Client: The target is an integron protein from Hyphomicrobiales, possibly a single domain of it: MTVMGSMQVRKLSAVLTAIAVISAATTSWSQKPGRRPQVPVVIEADPDTDACGGNGVVEGLDPLGDGFLAVRSGPGPKHAEIDRLYNSEEVYFCTVMGKWFGVVYSNQRQHCNVTAPWISTQPYTWPCKSGWVHQKWVRLYAG

The starting minibinder is: QNEGLSKDEKMAAMIFLLLPDNGYTPEERERVYRHGERRAAKREPEKRREFLRLLEEVRREVEA

A model of the two together, with the target as the first chain:
Amino acid sequence: MTVMGSMQVRKLSAVLTAIAVISAATTSWSQKPGRRPQVPVVIEADPDTDACGGNGVVEGLDPLGDGFLAVRSGPGPKHAEIDRLYNSEEVYFCTVMGKWFGVVYSNQRQHCNVTAPWISTQPYTWPCKSGWVHQKWVRLYAG
Amino acid sequence: QNEGLSKDEKMAAMIFLLLPDNGYTPEERERVYRHGERRAAKREPEKRREFLRLLEEVRREVEA
């Protein structure tokens, strides 16, 4: 049953295409090797909502498998892996493209400044890390 | 042209993607819907109605 494709998936596909185009125009974000995604996680300004609308936790990774969730440089399996997350690590859900979430996260429990509104739309670059994860291994954390 | 989803539409989309594939029980799905409703309550009335409509569509499609 793939009913989402008949109504909201159509809108989501359009946004994913537009975000990809915007991200391509800002590929200069790859200023250092490693930890920053080539396709930026863009935070949209909105006075009524937090910069990132929800948070989640990595769960369900097979302990007999690799045991990690790849954080990728862009929203797709062909983008380079730039980091790894493990069960119980937390992320903020900031945007979405296809089945890939643009997330913000920290290894050190520092404030990422995404639980309040931002006044301008811009890529996330500091102080926490950002990147793209597949939706399968994360769950919305209710608190 | 629908190339730009709003933040609310992206949030609804993320909920729709999470619930079918990630082993949520019916009780856990209800908790997620309640979470979405709590976030909608913080919005201006017009945007609140729009997000609740999106959330109801997600619920209908997920719960069949």
């Amino acid at each position: 049953m793939t009913v989402m494709g008949s109504m909201q998936v159509r809108k989501l596909s359009a946004v994913l295409t537009a975000i990809a185009v915007i991200s391509a125009a800002t590929t200069s974000w790859s200023q250092k090797p490693g930890r920053r995604p080539q396709v930026p996680v863009v935070i949209e300004a909105d006075p009524d909502t937090d910069a990132c609308g929800g948070n989640g936790v990595v769960e369900g990774l097979d302990p007999l498998g690799d045991g990690f969730l790849a954080v990728r440089s862009g929203p797709g399996p062909k983008h380079a892996e730039i980091d790894r997350l493990y069960n119980s690590e937390e992320v903020y859900f900031c945007t979405v493209m296809g089945k890939w979430f643009g997330v913000v996260y920290s290894n050190q429990r520092q404030h990422c400044n995404v639980t309040a509104p931002w006044i301008s739309t811009q890529p996330y670059t500091w102080p926490c890390k950002s990147g793209w994860v597949h939706q399968k291994w994360v769950r919305l954390y209710a608190g | 042209q629908n190339e730009g989803l709003s933040k609310d539409e992206k949030m609804a989309a993320m909920i729709f993607l999470l619930l079918p594939d990630n082993g949520y029980t019916p009780e856990e799905r209800e908790r997620v819907y309640r979470h979405g409703e709590r976030r909608a309550a913080k919005r201006e009335p017009e945007k609140r109605r729009e997000f609740l409509r999106l959330l109801e569509e997600v619920r209908r499609e997920v719960e069949a």

Consultant: Every structure and outcome here comes from a model's prediction, with nothing measured in a lab.

Client: What happens when the binder takes glutamate 3 to lysine, alanine 13 to methionine and asparagine 22 to glutamine?

Consultant: Predicted affinity decreases sharply, and the complex has no reliable pose. Asn22, in a binder loop, originally hydrogen-bonds to the backbone of target Gln135 and Val138. Glutamine's extra length may misplace the amide, though the other mutations could contribute.

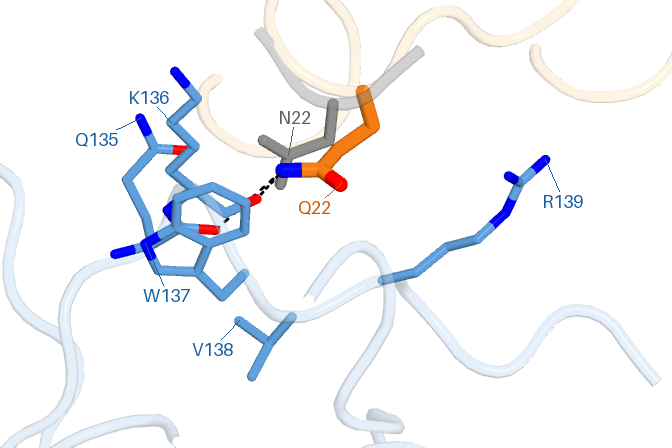
Asparagine 22 to glutamine near target Gln135 through Arg139, with the old side chain gray, the new one orange and target residues blue. Dashes in these pictures mark polar contacts in a single prediction; some don't hold up in repeat predictions, and the text doesn't count them.

Client: And asparagine 2 to tyrosine, alanine 13 to isoleucine and glutamate 61 to tyrosine?

Consultant: This variant scores above the start and becomes the current lead. In the binder's first helix, Ala13 only grazes target Val96, whereas the larger Ile13 packs against it. Neither tyrosine makes a steady contact, so hydrophobic packing is the likeliest explanation. Binder Arg43 meanwhile loses its salt bridge to target Asp48.

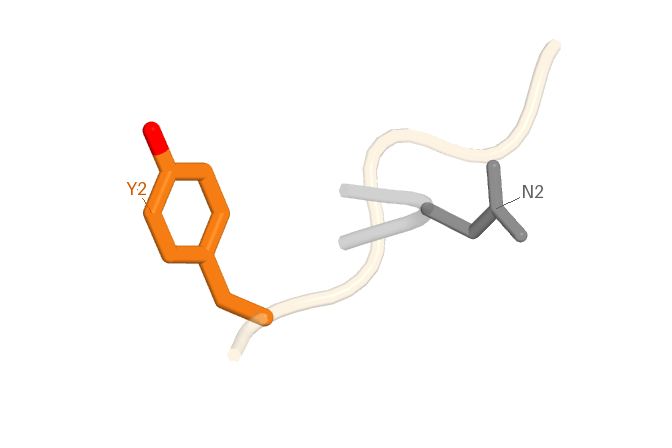
Asparagine 2 to tyrosine, with no target residue close enough to draw.

Client: What about tyrosine 2 to asparagine, with arginine 31 to glutamine?

Consultant: Computed binding goes up, and both mutations enter the current lead. The restored Asn2 brushes target Glu44, while position 31, in the second helix, just grazes target Ala142 before and after. These faint contacts don't explain the gain.

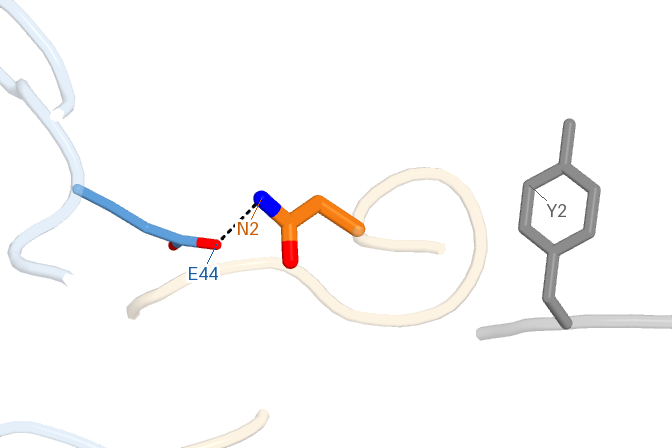
Tyrosine 2 to asparagine beside target Glu44.

Client: How about methionine 11 to lysine, tyrosine 24 to isoleucine and lysine 47 to glutamate?

Consultant: It underperforms badly in silico, with no dependable placement. In the current lead, Met11 rests on target Gly53, Tyr24 lies against target Arg139, and the third helix's Lys47 pairs with target Asp46. Glutamate there could turn attraction into repulsion, but any of these mutations may be responsible.

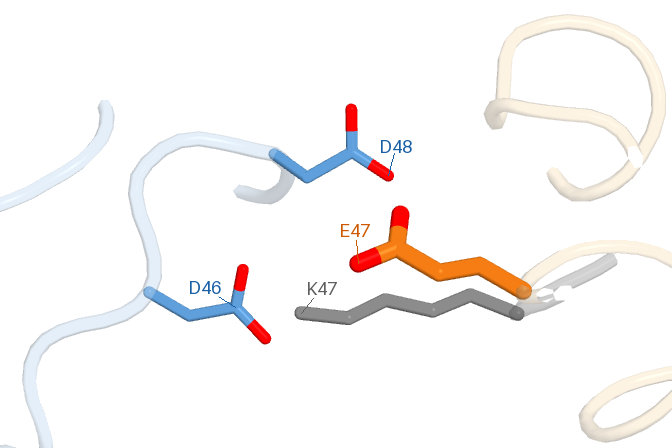
Lysine 47 to glutamate near target Asp46 and Asp48, overlaid on the earlier pose.

Client: Methionine 11 to tyrosine, together with isoleucine 13 to leucine?

Consultant: The variant scores far below the current lead, and its pose is uncertain. A rigid ring may fit poorly where flexible Met11 approaches the backbone at target Gly53. Leucine also branches differently from isoleucine, which could disturb packing on target Val96.

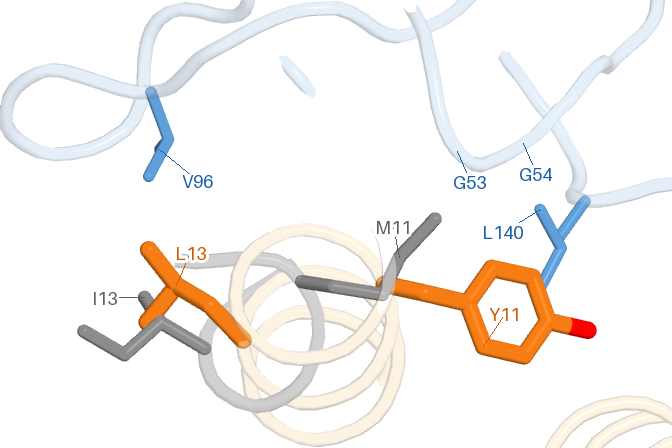
Methionine 11 to tyrosine and isoleucine 13 to leucine, overlaid near target Gly53, Gly54, Val96 and Leu140.

Client: What do arginine 39 to glutamate and arginine 43 to alanine do?

Consultant: Computed binding goes down steeply, leaving no convincing arrangement. Arg39, in the second helix, hydrogen-bonds to target Thr49 and the Gly53 backbone, and Arg43, in the following loop, forms a salt bridge with target Asp46. Trading two positive charges for a negative one probably suits this aspartate-rich target loop poorly.

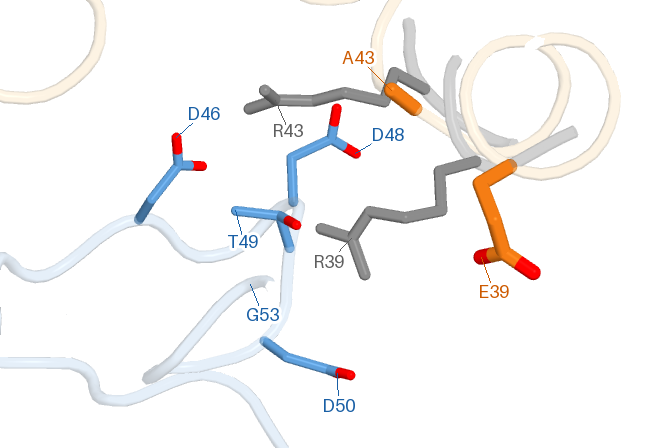
Arginine 39 to glutamate and arginine 43 to alanine, overlaid near target Asp46, Asp48, Thr49, Asp50 and Gly53.

Client: And asparagine 2 to phenylalanine with leucine 18 to arginine?

Consultant: A large decrease in predicted affinity follows, without a settled pose. Leu18, in the first helix, nestles against target Phe93, Phe101 and Val138, where burying a charge should be costly. Since position 2 already tolerates an aromatic tyrosine, arginine is the stronger suspect.

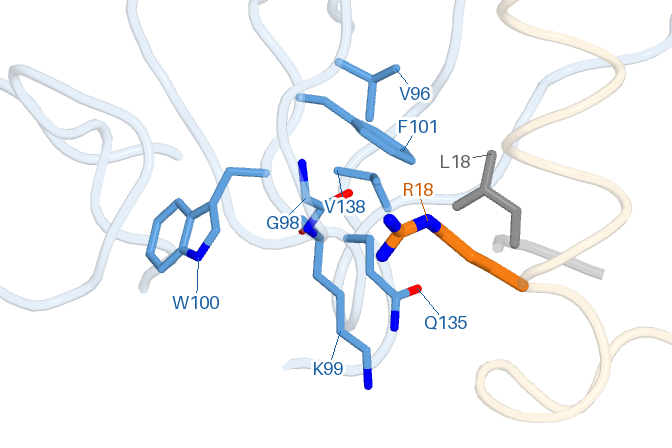
Leucine 18 to arginine, overlaid near target Val96, Phe101 and Val138.

Client: Suppose the second helix takes glutamate 28 to lysine, histidine 35 to phenylalanine and lysine 42 to leucine?

Consultant: That variant greatly underperforms in silico and cannot be placed reliably. His35 and Lys42 only skim target Ala142 and Asp48, respectively, but Glu28 forms a salt bridge with target Arg139. Lysine would put like charges together, a plausible cause.

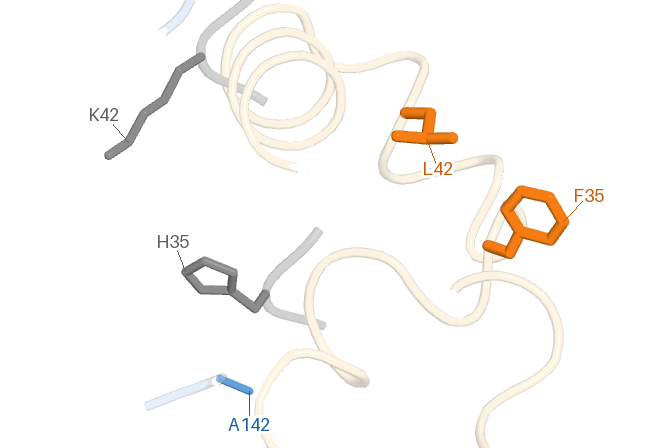
Histidine 35 to phenylalanine and lysine 42 to leucine, overlaid with target Ala142 shown.

Client: What about the binder's lysine 42 to proline and glutamate 44 to leucine?

Consultant: Predicted affinity decreases heavily, and no clear pose emerges. Binder Glu44 makes a backbone hydrogen bond to target Asp48, despite their like charges. Leucine removes that charge conflict but offers nothing polar, while proline may distort the end of the second helix and shift the adjoining loop.

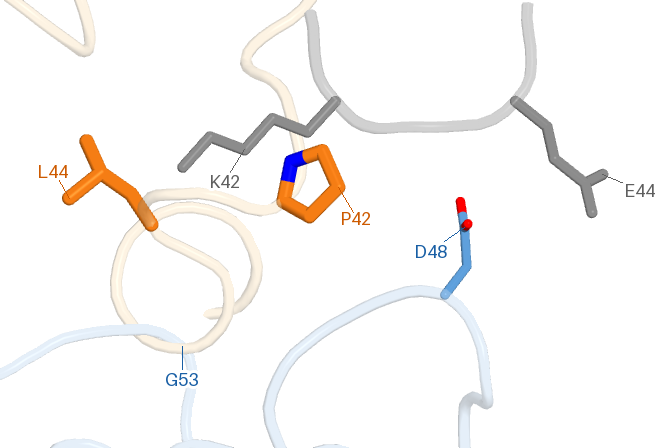
Glutamate 44 to leucine and lysine 42 to proline, overlaid near target Asp48 and Gly53.

Client: Methionine 11 to lysine, methionine 14 to glutamate and tyrosine 24 to lysine?

Consultant: This scores well below the current lead, with its position unresolved. Met14, in the first helix, normally covers target Phe93, Thr95, Val96 and Phe101. Charges at 11 and 14 likely spoil that helix's hydrophobic face, and Lys24 could repel target Arg139.

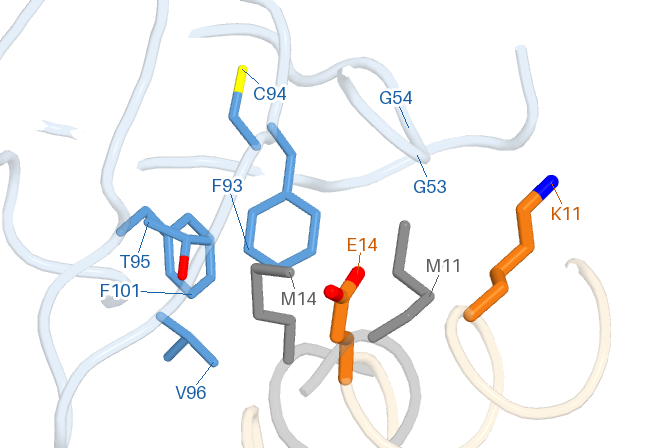
Methionine 14 to glutamate and methionine 11 to lysine near target Gly53, Phe93, Val96 and Phe101.

Client: How does lysine 10 to tyrosine fare with lysine 47 to glutamate?

Consultant: Computed binding goes down a long way, and the pose is undetermined. Lys10, in the first helix, both forms a salt bridge with target Glu44 and packs on target Val96. Tyrosine might preserve the packing but cannot supply the charge, and Glu47 again forfeits the pairing with target Asp46.

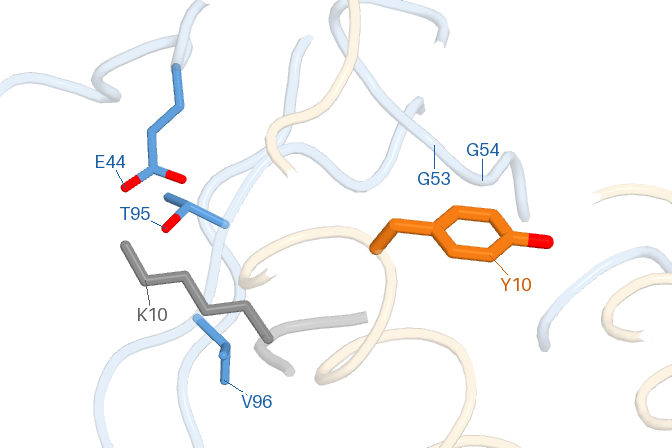
Lysine 10 to tyrosine, overlaid near target Glu44 and Val96.

Client: And aspartate 21 to serine plus arginine 43 to alanine?

Consultant: The variant falls far below the current lead in silico, with no trustworthy pose. Asp21, in a loop, has only glancing contact with target Gln135 and Lys136. Alanine cannot reproduce Arg43's salt bridge to target Asp46 and offers less packing against Asp48 and Thr49, which seems the greater loss.

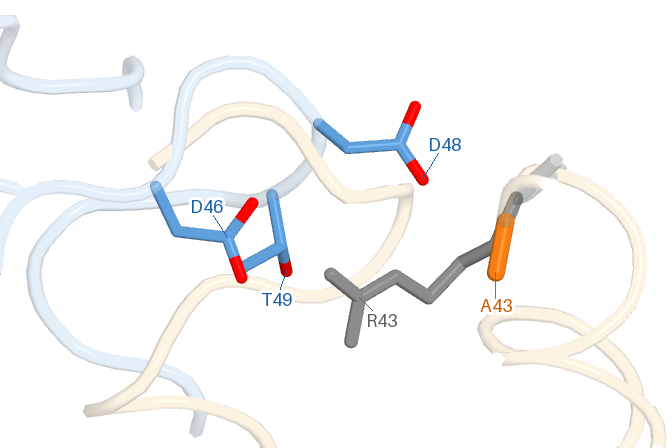
Arginine 43 to alanine, overlaid near target Asp46, Asp48 and Thr49.

Client: What comes of glutamate 28 to aspartate and lysine 42 to arginine?

Consultant: Predicted affinity decreases markedly, and the model finds no firm placement. Both mutations preserve charge, but the shorter aspartate may not reach target Arg139. A bulkier arginine near target Asp48 could also matter.

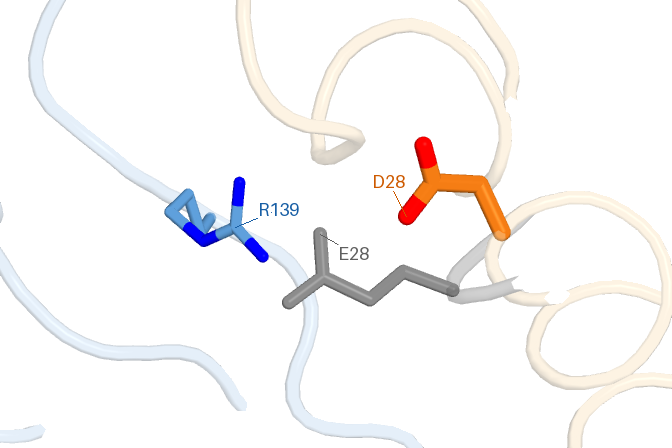
Glutamate 28 to aspartate, overlaid beside target Arg139.

Client: Leucine 17 to valine, with tyrosine 24 to glutamate?

Consultant: It strongly underperforms in silico and lacks a well-defined pose. Leu17, in the first helix, leans on target Lys99 and Phe101, and valine is shorter and less suited to helices. Glutamate might attract target Arg139, but it lacks the ring that Tyr24 lays against that residue.

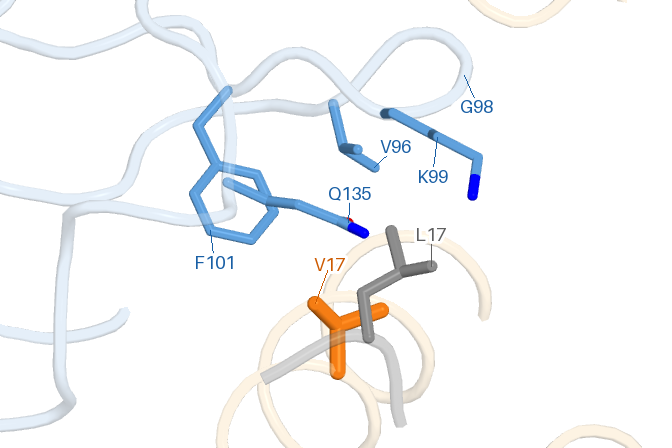
Leucine 17 to valine near target Val96, Lys99, Phe101 and Gln135.

Client: And the binder's tyrosine 24 to leucine with glutamate 44 to histidine?

Consultant: Computed binding goes down sharply, again without a credible pose. From its loop, Tyr24 packs on target Arg139 and hydrogen-bonds to the Leu140 backbone, a combination leucine's side chain cannot offer. Histidine's ring may also fit poorly beside target Asp48.

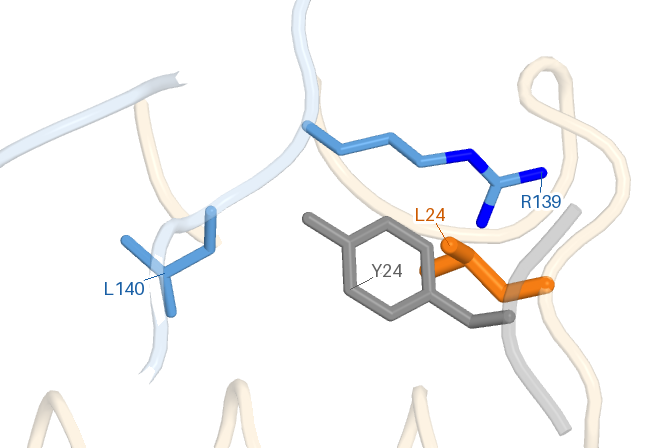
Tyrosine 24 to leucine beside target Arg139 and Leu140.

Client: What about lysine 7 to valine and arginine 38 to valine?

Consultant: The variant scores far below the current lead, with no consistent placement. Arg38 hardly reaches target Ala142, but Lys7, in the first helix, hydrogen-bonds to the backbone of target Glu44, Asp50 and Ala51. Valine has neither the reach nor the amino group, which probably explains the drop.

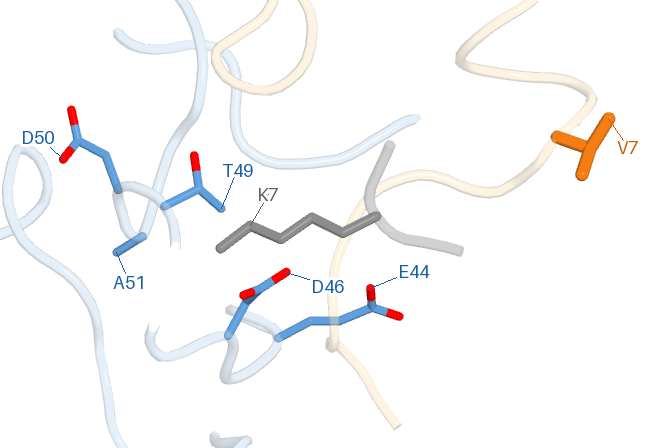
Lysine 7 to valine, overlaid near target Glu44, Thr49, Asp50 and Ala51.

Client: And the binder's leucine 18 to methionine with glutamate 44 to glutamine?

Consultant: Predicted affinity increases, making this the current lead. Met18 keeps leucine's contacts with target Phe93, Phe101 and Val138 and extends to Arg139 and Leu140. Gln44 packs on target Asp48 without the like charge. Binder Met11 and His35 also gain packing on target Leu140 and Gly143, respectively. Either mutation could drive the gain, though neutralizing position 44 is no guarantee, given the leucine and histidine variants.

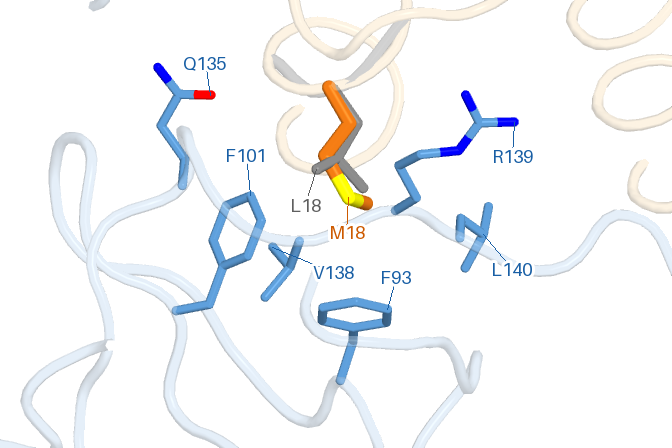
Leucine 18 to methionine among target Phe93, Phe101, Val138, Arg139 and Leu140.

Client: Which design is best overall?

Consultant: That one, which carries Ile13, Met18, Gln31, Gln44 and Tyr61. It scores far above the start, with a confidently predicted interface. Its sequence is: QNEGLSKDEKMAIMIFLMLPDNGYTPEEREQVYRHGERRAAKRQPEKRREFLRLLEEVRRYVEA

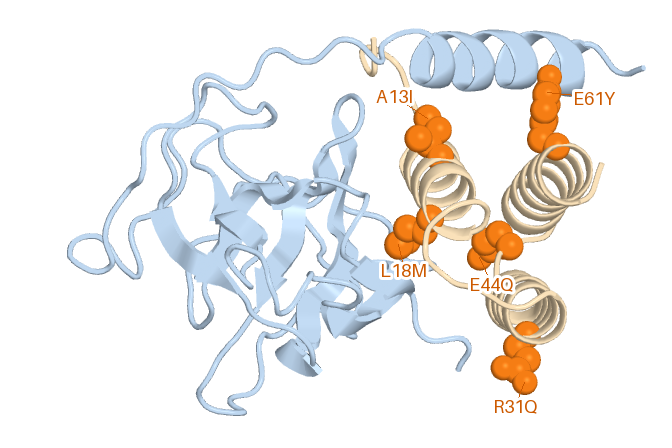
The final complex, with the target pale blue, the binder pale orange and side chains differing from the start as orange spheres.

Client: So what does this target want from a binder?

Consultant: The predictions favor a hydrophobic first helix, with Met11, Ile13, Met14, Ile15, Leu17 and Met18 covering target Phe93, Val96, Phe101, Val138 and Leu140. Along the target's Gln135 to Leu140 stretch, they favor Asn22 for backbone hydrogen bonds, with aromatic Tyr24 and a full-length Glu28 meeting target Arg139.

The target's acidic loop appears to prefer positive or neutral polar partners. In the final model, binder Lys7 bonds to its backbone, Lys10 pairs with target Glu44, Arg39 pairs with Asp50, and Arg43 and Gln44 rest on Thr49 and Asp48.

Because every variant combines mutations, these individual roles remain inferences. Still, the predictions argue against charging the hydrophobic face, removing or reversing positive charges facing the acidic loop, and replacing Asn22, Tyr24 or Glu28, even with close relatives.